The target is an HTH cro/C1-type domain-containing protein from Bacillota. Its site is mostly helical, bringing together one face of the N-terminal helix, a hydrophobic stretch of the C-terminal helix and nearby loop residues.

Target sequence: MSTVDKIKDLCISKDITPTELERILGFGKGVIRNWDKVSPTSDKLKRVADYFNVTTDYLLGRSDQSKIVYDEELTEDEKTAVKAFLDTFRKMKKSK

Starting design, an 88-residue minibinder: LSKKDKREINRRIDKKAKERGATSPEEMIEAIFEVGKEYSDEEGKDYLKDGKFLYFLTASAIRRLFPGSNNEKLINYAFLKVIEELRQ

Backbone model:
């Protein structure tokens, strides 16, 4: 997945469009959507990451599974809940 | 998904969970997805492939399992895992 594709998915979580994200962050129109062609500055990428509470490594495709800094792991209850959620999603996907 | 629709789905979730005596994370999440599927079928749409609907169900699950906490990071993490699964 490209950085732009990941940002589009994250916009879904906030119920906004990429154009609205650009406006919220004070970016020029089309700036984020053009990141498939023109690499973002580290400052702009960090501002996007901060807005969504993810790491810049996640946005760049360097960490697909976790945004958590080494010392900020999920609790056992949180891991159980996420695992149960994914297991249930997989069951629902297979049955229909 | 309107604010009215979200309140109705949450009401159905609470009712179904109570009727089943859902006490474990797995049981609660099963009730949530069943209500989501029922709602999707009633609307004649495959909402379980809709990212916004999936985010809503994910948030509904996490907030019930961890009440009184700010769960935004956990909700986003769980949602991203679901979306990665959908795109495989």
């Amino acid at each position: 997945m490209s950085t732009v594709d990941k940002i589009k998915d994250l916009c879904i979580s906030k119920d906004i469009t990429p154009t609205e994200l650009e406006r919220i962050l004070g970016f020029g129109k089309g700036v984020i959507r053009n990141w498939d062609k023109v690499s973002p500055t580290s400052d702009k990428l960090k501002r996007v990451a901060d807005y969504f509470n993810v790491t810049t490594d996640y946005l760049l495709g360097r960490s697909d599974q976790s945004k958590i800094v080494y010392d900020e792991e999920l609790t056992e209850d949180e891991k159980t809940a996420v695992k149960a959620f994914l297991d249930t999603f997989r069951k629902m996907k297979k049955s229909k | 998904l309107s604010k009215k629709d979200k309140r109705e789905i949450n009401r159905r979730i609470d009712k179904k969970a109570k009727e089943r005596g859902a006490t474990s994370p797995e049981e609660m999440i099963e009730a949530i997805f069943e209500v989501g599927k029922e709602y999707s079928d009633e609307e004649g749409k495959d909402y379980l492939k809709d990212g916004k609907f999936l985010y809503f169900l994910t948030a509904s699950a996490i907030r019930r399992l961890f009440p009184g906490s700010n769960n935004e990071k956990l909700i986003n993490y769980a949602f991203l895992k679901v979306i990665e699964e959908l795109r495989q």

All structures and binding outcomes here are computed estimates, and none has been measured. At the start, the binder's second, third and fourth helices gather around target Phe85 and Phe89, and the third and fourth also reach target Ile12 and Ser13.

Step 1, K37L/G51D, is predicted to impair binding. Binder Lys37 originally lies against target Met92 and Lys96, and binder Gly51 grazes target Ile12. The mutant cannot be placed reliably on the target, so its contacts are unknown and neither mutation can be singled out. The starting design remains the running best.

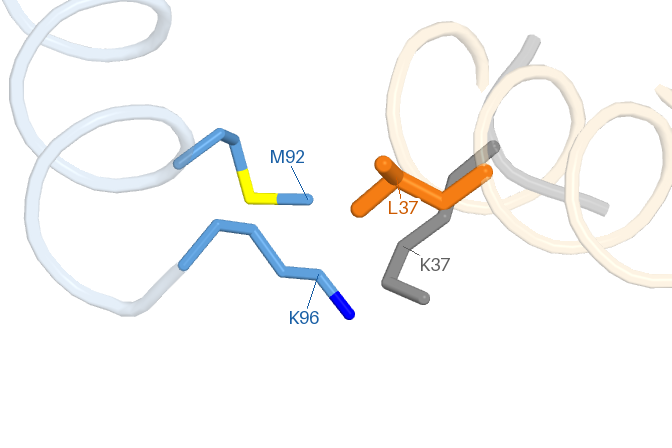
K37L beside target Met92 and Lys96, with the old side chain gray, the new one orange and target residues blue. Only one of the repeated predictions is pictured each time, with dashes for its possible hydrogen bonds; the text follows the consensus of the predictions, so the two can differ.

Step 2 makes K73Q, and computed binding holds level. Binder Lys73 has no consistent partner, and glutamine only brushes target Ile68 and Glu73. A salt bridge appears between binder Arg87 and target Asp5 without evident benefit, and the mutation is dropped.

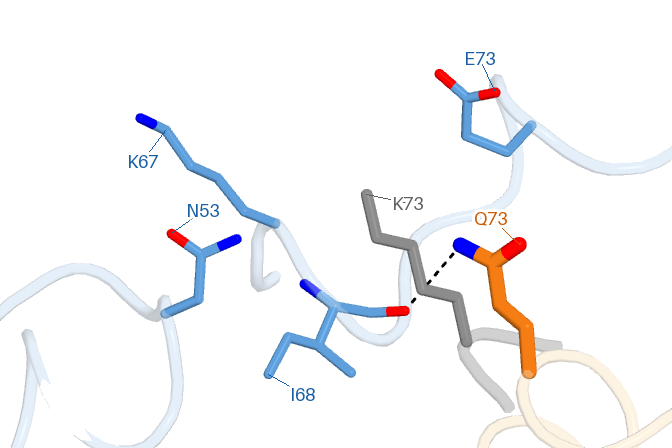
K73Q with target Asn53, Lys67, Ile68 and Glu73.

With E72S/E85D in step 3, predicted affinity is about the same. Serine gives up a salt bridge to target Lys14. Aspartate keeps the bridges to target Arg90 and Lys93 but loses the Phe89 contact and a backbone hydrogen bond to Lys93. The lost interactions seem dispensable here, and neither mutation is kept.

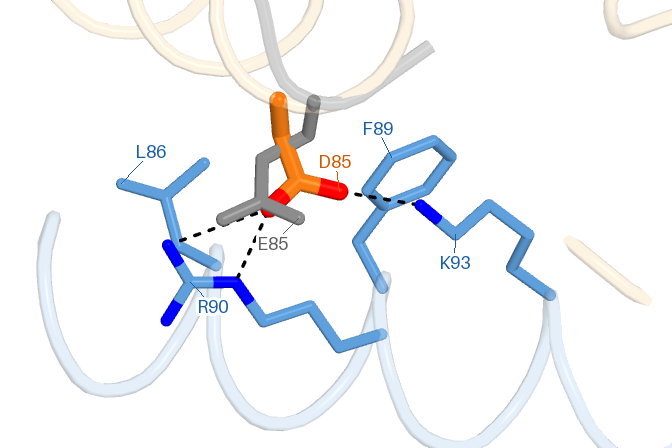
E85D with target Leu86, Phe89, Arg90 and Lys93.

Step 4, K52R/E84K, leaves predicted binding essentially unchanged. Arginine stays on target Ile12 and pairs with Asp15, while the new lysine pairs with target Asp64. Binder Glu85 meanwhile loses its bridge to target Lys93. This reshuffling of charges does not displace the running best.

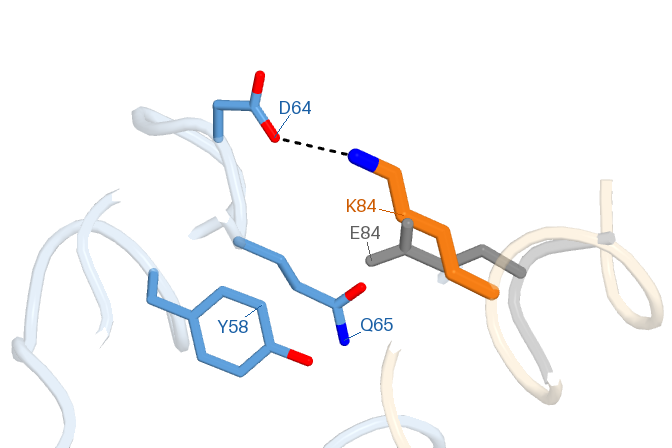
E84K with target Tyr58, Asp64 and Gln65.

Step 5 introduces I29L/F66Y/N76S/L80N, and computed binding goes down, with no dependable model of the complex. Beforehand, binder Ile29 meets target Ala84, Phe85 and Thr88, and binder Phe66 meets target Asp77, Glu78 and Ala81. Binder Asn76 skims target Ser13, and binder Leu80 rests on target Leu10. Making that leucine contact polar could be costly, but the cause cannot be isolated. The set is discarded.

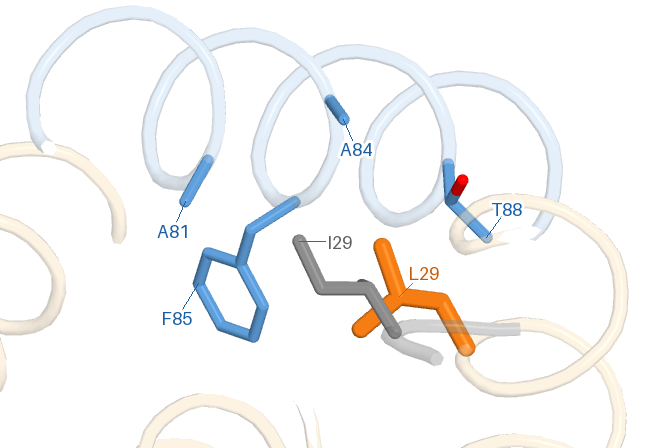
I29L with target Ala81, Ala84, Phe85 and Thr88.

E85D alone, in step 6, makes little difference to predicted affinity. The shorter acid still touches target Phe89 and bridges to Arg90 and Lys93, though the backbone hydrogen bond disappears. Either acid appears to satisfy this basic patch, and glutamate stays.

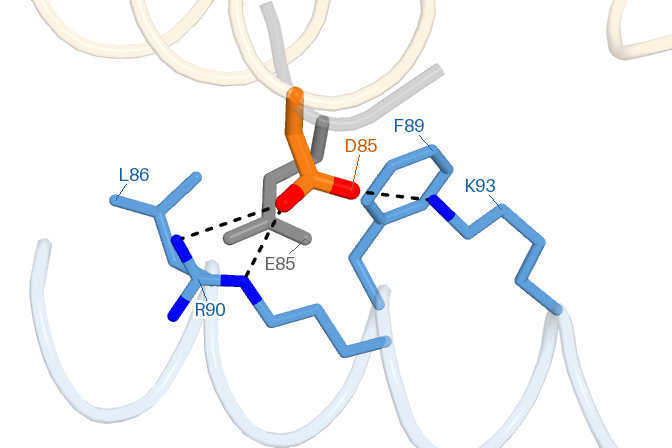
E85D near target Phe89, Arg90 and Lys93.

In step 7, K37W, computed binding barely moves. Tryptophan retains the lysine's contacts with target Met92 and Lys96 and also reaches Phe89. Extra aromatic surface at this end of the helix seems to add little, so the starting design stands.

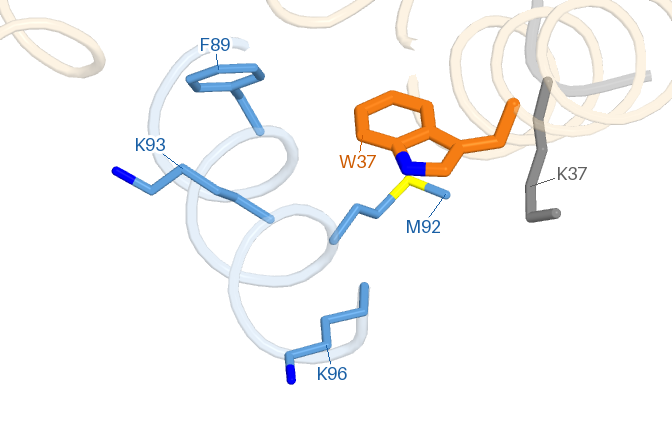
K37W with target Phe89, Met92, Lys93 and Lys96.

Step 8, I29A, is predicted to improve binding. Alanine, in the binder's second helix, lets go of target Ala84 but still meets Phe85 and Thr88. Binder Pro25 now settles on target Ala81, and binder Glu85 on target Leu86. A smaller side chain may allow the helices to sit together more comfortably. This design becomes the running best.

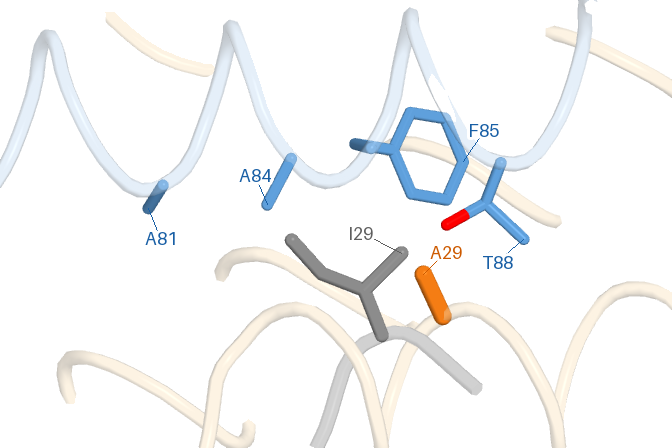
I29A with target Ala81, Ala84, Phe85 and Thr88.

Step 9 adds T58A/E85D, and predicted binding is comparable. Alanine touches target Phe85 as threonine does, suggesting that the hydroxyl is not essential. Aspartate keeps its salt bridges but leaves target Phe89. Neighbouring contacts shift, with binder Leu57 reaching target Phe85 and binder Tyr55 leaving target Ile12. Neither mutation is carried forward.

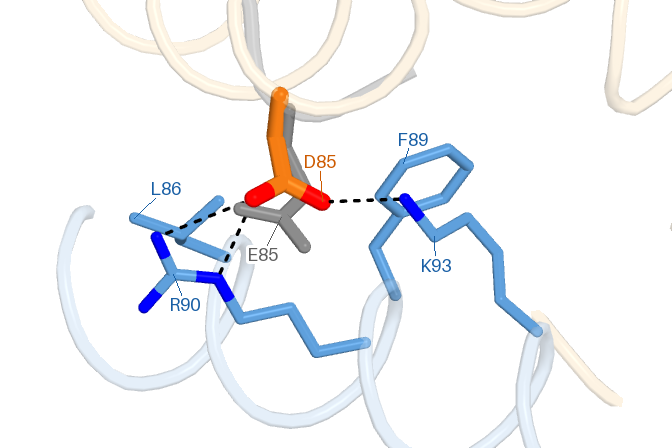
E85D alongside target Leu86, Phe89, Arg90 and Lys93.

Step 10 applies E85D by itself to the running best, and predicted affinity is steady. Contact with target Phe89 is again lost, while those with Leu86, Arg90 and Lys93 persist. Side-chain length seems to matter little between these acids, and the running best is unchanged.

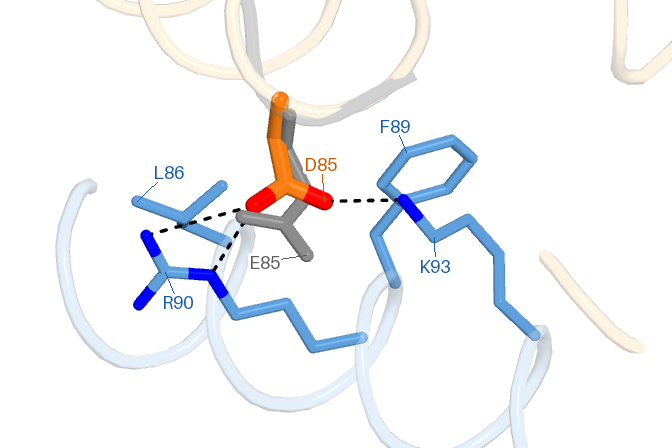
E85D and the surrounding target Leu86, Phe89, Arg90 and Lys93.

For Y77L/E85D, step 11, computed binding stays about where it is. Binder Tyr77 spans target Ile68, Leu74 and Val82, whereas leucine reaches only Leu74. Aspartate behaves as in the previous step. New packing of binder Lys81 on target Val82, and of binder Val82 on target Leu86, may compensate. The pair is set aside.

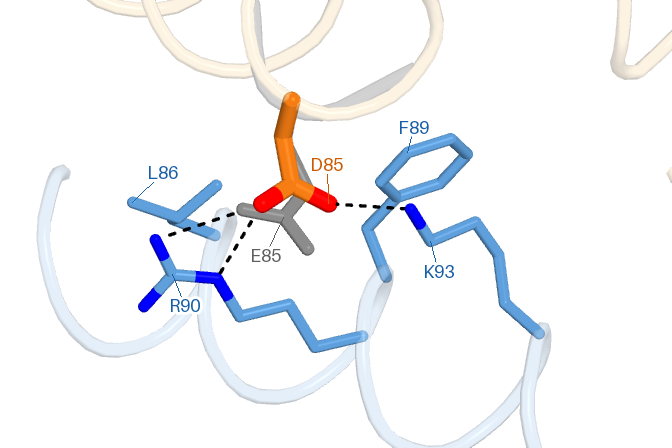
E85D shown with target Leu86, Phe89, Arg90 and Lys93.

Step 12, P25A, has no appreciable effect on predicted binding. Proline and alanine both offer target Ala81 a small nonpolar surface, which may be all this spot requires. Binder Leu74 loses touch with target Leu74, and proline is retained.

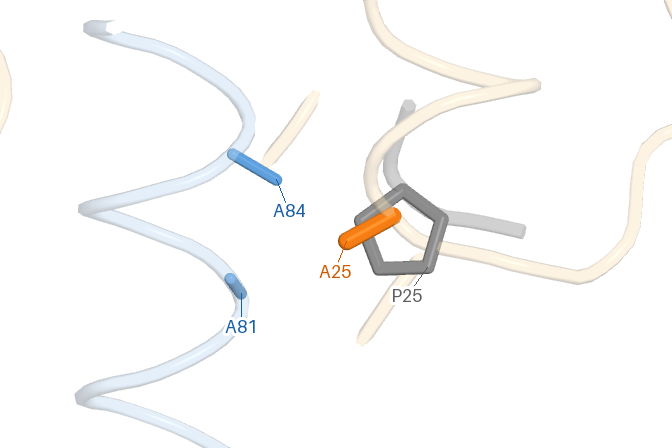
P25A with target Ala81 and Ala84.

Step 13 brings K73Q/I83M, and predicted affinity rises sharply. Both sit in the binder's fourth helix. Glutamine loosens the contact that lysine by now makes with target Tyr70, and methionine lies on target Asp9 as isoleucine does. Binder Leu80 also reaches that aspartate, and binder Arg87 gains packing and a salt bridge with target Asp5.

The flexible, unbranched methionine may help seat this helix against the target's N-terminal helix. However, I83M is never tested alone, and the neutral result for K73Q comes from an earlier background. The Asp5 bridge appears there too, so it is unlikely to explain the whole gain. Both mutations enter the running best.

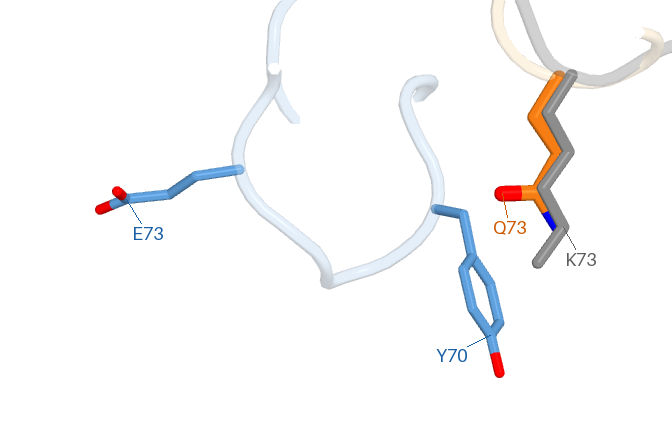
K73Q with target Tyr70 and Glu73.

After F79H in step 14, predicted binding is much weaker. Binder Phe79 lies across target Asp9 and Ile12. Histidine keeps the Ile12 contact but trades packing on Asp9 for a hydrogen bond to its backbone. Binder Lys52 also comes away from target Ile12, and binder Asn76 from target Ser13. The larger, nonpolar ring probably supports this patch in a way that a hydrogen bond cannot replace. Phenylalanine stays.

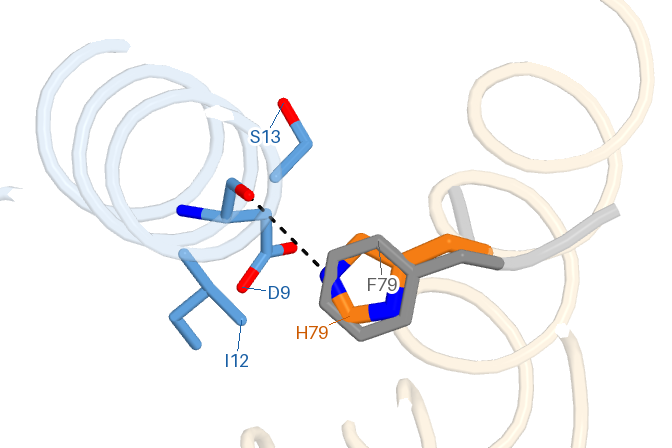
F79H with target Asp9, Ile12 and Ser13.

Step 15, A61H/N71M/N76L/K81H, is predicted to boost binding. Binder His61, in the third helix, keeps alanine's contact with target Phe85 and adds a hydrogen bond to the backbone of target Ala81. Binder Met71, at a previously unengaged loop position, just grazes target Glu78. Leucine at binder position 76 meets target Leu10, where asparagine had met Ser13, and binder His81 firms up a marginal contact with target Leu86.

Binder Leu65 and Leu74 also gain target Ala81 and Val82 respectively, while binder Lys52 and Tyr55 leave target Ile12. Better coverage of hydrophobic surface is a plausible explanation, but the credit belongs to the group, which passes whole into the running best.

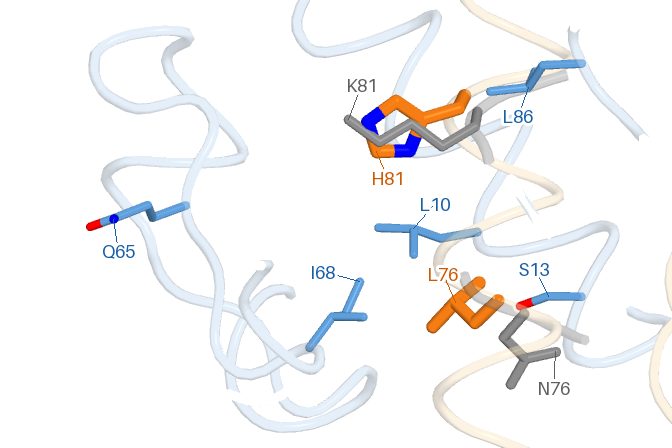
N76L and K81H with target Leu10, Ser13, Gln65, Ile68 and Leu86.

Step 16 tries L76E, and computed binding is much the same. Glutamate exchanges the contact with target Leu10 for a hydrogen bond to Ser13 and salt bridges to Lys14 and Lys67, and binder Lys52 and Tyr55 return to target Ile12. The position apparently borders both nonpolar and basic surface and can use either. Leucine is kept.

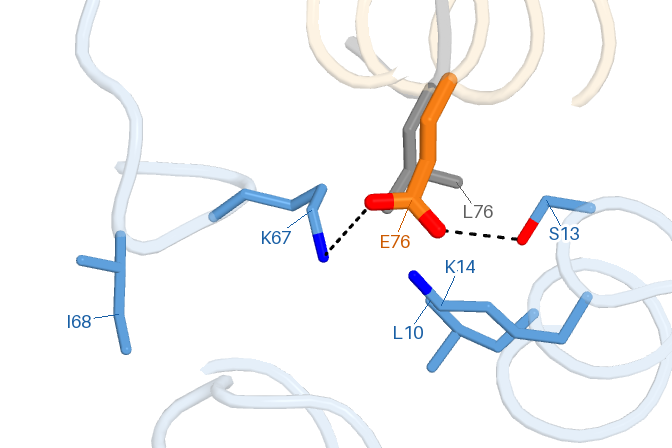
L76E with target Leu10, Ser13, Lys14 and Lys67.

With A29Y in step 17, predicted affinity falls steeply. Tyrosine touches target Phe89 as well as Phe85 and Thr88, but binder Phe33 loses target Phe85 and Thr88, and binder Leu54 loses target Phe89. The bulky ring seems to crowd its neighbours off the hydrophobic core, consistent with the earlier gain from shrinking this residue. New peripheral salt bridges to target Lys14 and Asp15 do not make up the loss, and alanine remains.

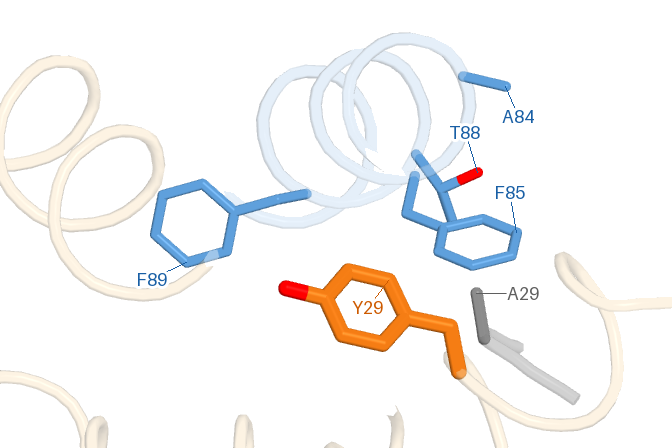
A29Y with target Ala84, Phe85, Thr88 and Phe89.

Step 18, F66Y, is predicted to leave binding about as it is. In a binder loop, phenylalanine rests against target Asp77, Glu78 and Ala81. Tyrosine hydrogen-bonds to the backbone of both acids but packs only against Glu78. The exchange looks even and is not adopted.

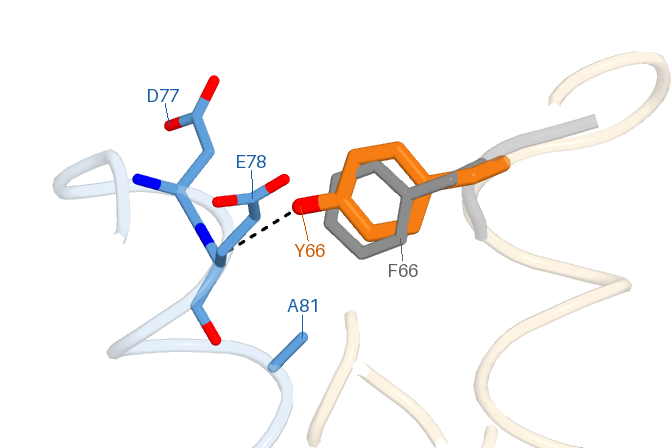
F66Y with target Asp77, Glu78 and Ala81.

In step 19, E26Q, predicted affinity shows no real change. Binder Glu26 leans on target Ala84, while glutamine only skirts Ala84, Asp87, Thr88 and Lys91. Neither the charge nor that contact seems important, and the running best stands.

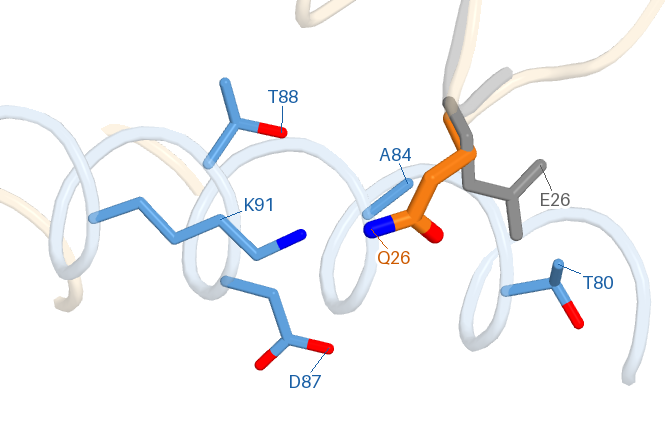
E26Q with target Ala84, Asp87, Thr88 and Lys91.

The overall best is the design from step 15, carrying I29A/A61H/N71M/K73Q/N76L/K81H/I83M. Its predicted binding is far stronger than that of the starting design, and its interface is modelled with confidence.

Final sequence: LSKKDKREINRRIDKKAKERGATSPEEMAEAIFEVGKEYSDEEGKDYLKDGKFLYFLTASHIRRLFPGSNMEQLILYAFLHVMEELRQ

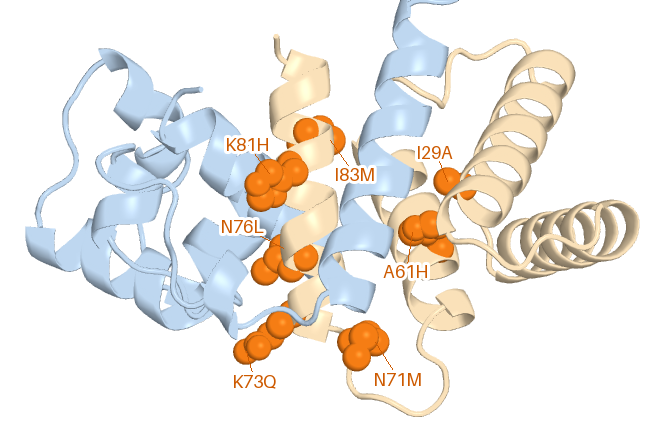
The whole final complex, with the target pale blue, the binder pale orange and side chains that differ from the start as orange spheres.

The predictions favor a binder that covers the target's C-terminal helix with closely fitted, largely nonpolar side chains. Binder Phe33, Leu54, Thr58, Val82 and Leu86 surround target Phe85 and Phe89, and a small residue at binder position 29 appears to leave them room. Binder Pro25, Leu65, Phe66, Leu74 and Tyr77 extend the cover over target Ala81 and Val82. Histidines at binder positions 61 and 81 suit this face as part of a jointly tested group, and either acid at binder position 85 pairs with target Arg90 and Lys93.

Against the N-terminal helix, the models favor binder Phe79, with Leu80 on target Leu10 and binder Arg87 facing target Asp5 and Asp9. Binder Met83 is favored in combination with Gln73, and position 76 accepts leucine or glutamate. The clearest things to avoid are a bulky ring at binder position 29 and a polar ring such as histidine at 79. Extra salt bridges and hydrogen bonds around the rim bring little predicted affinity by themselves, and they do not rescue a design whose central packing is disturbed.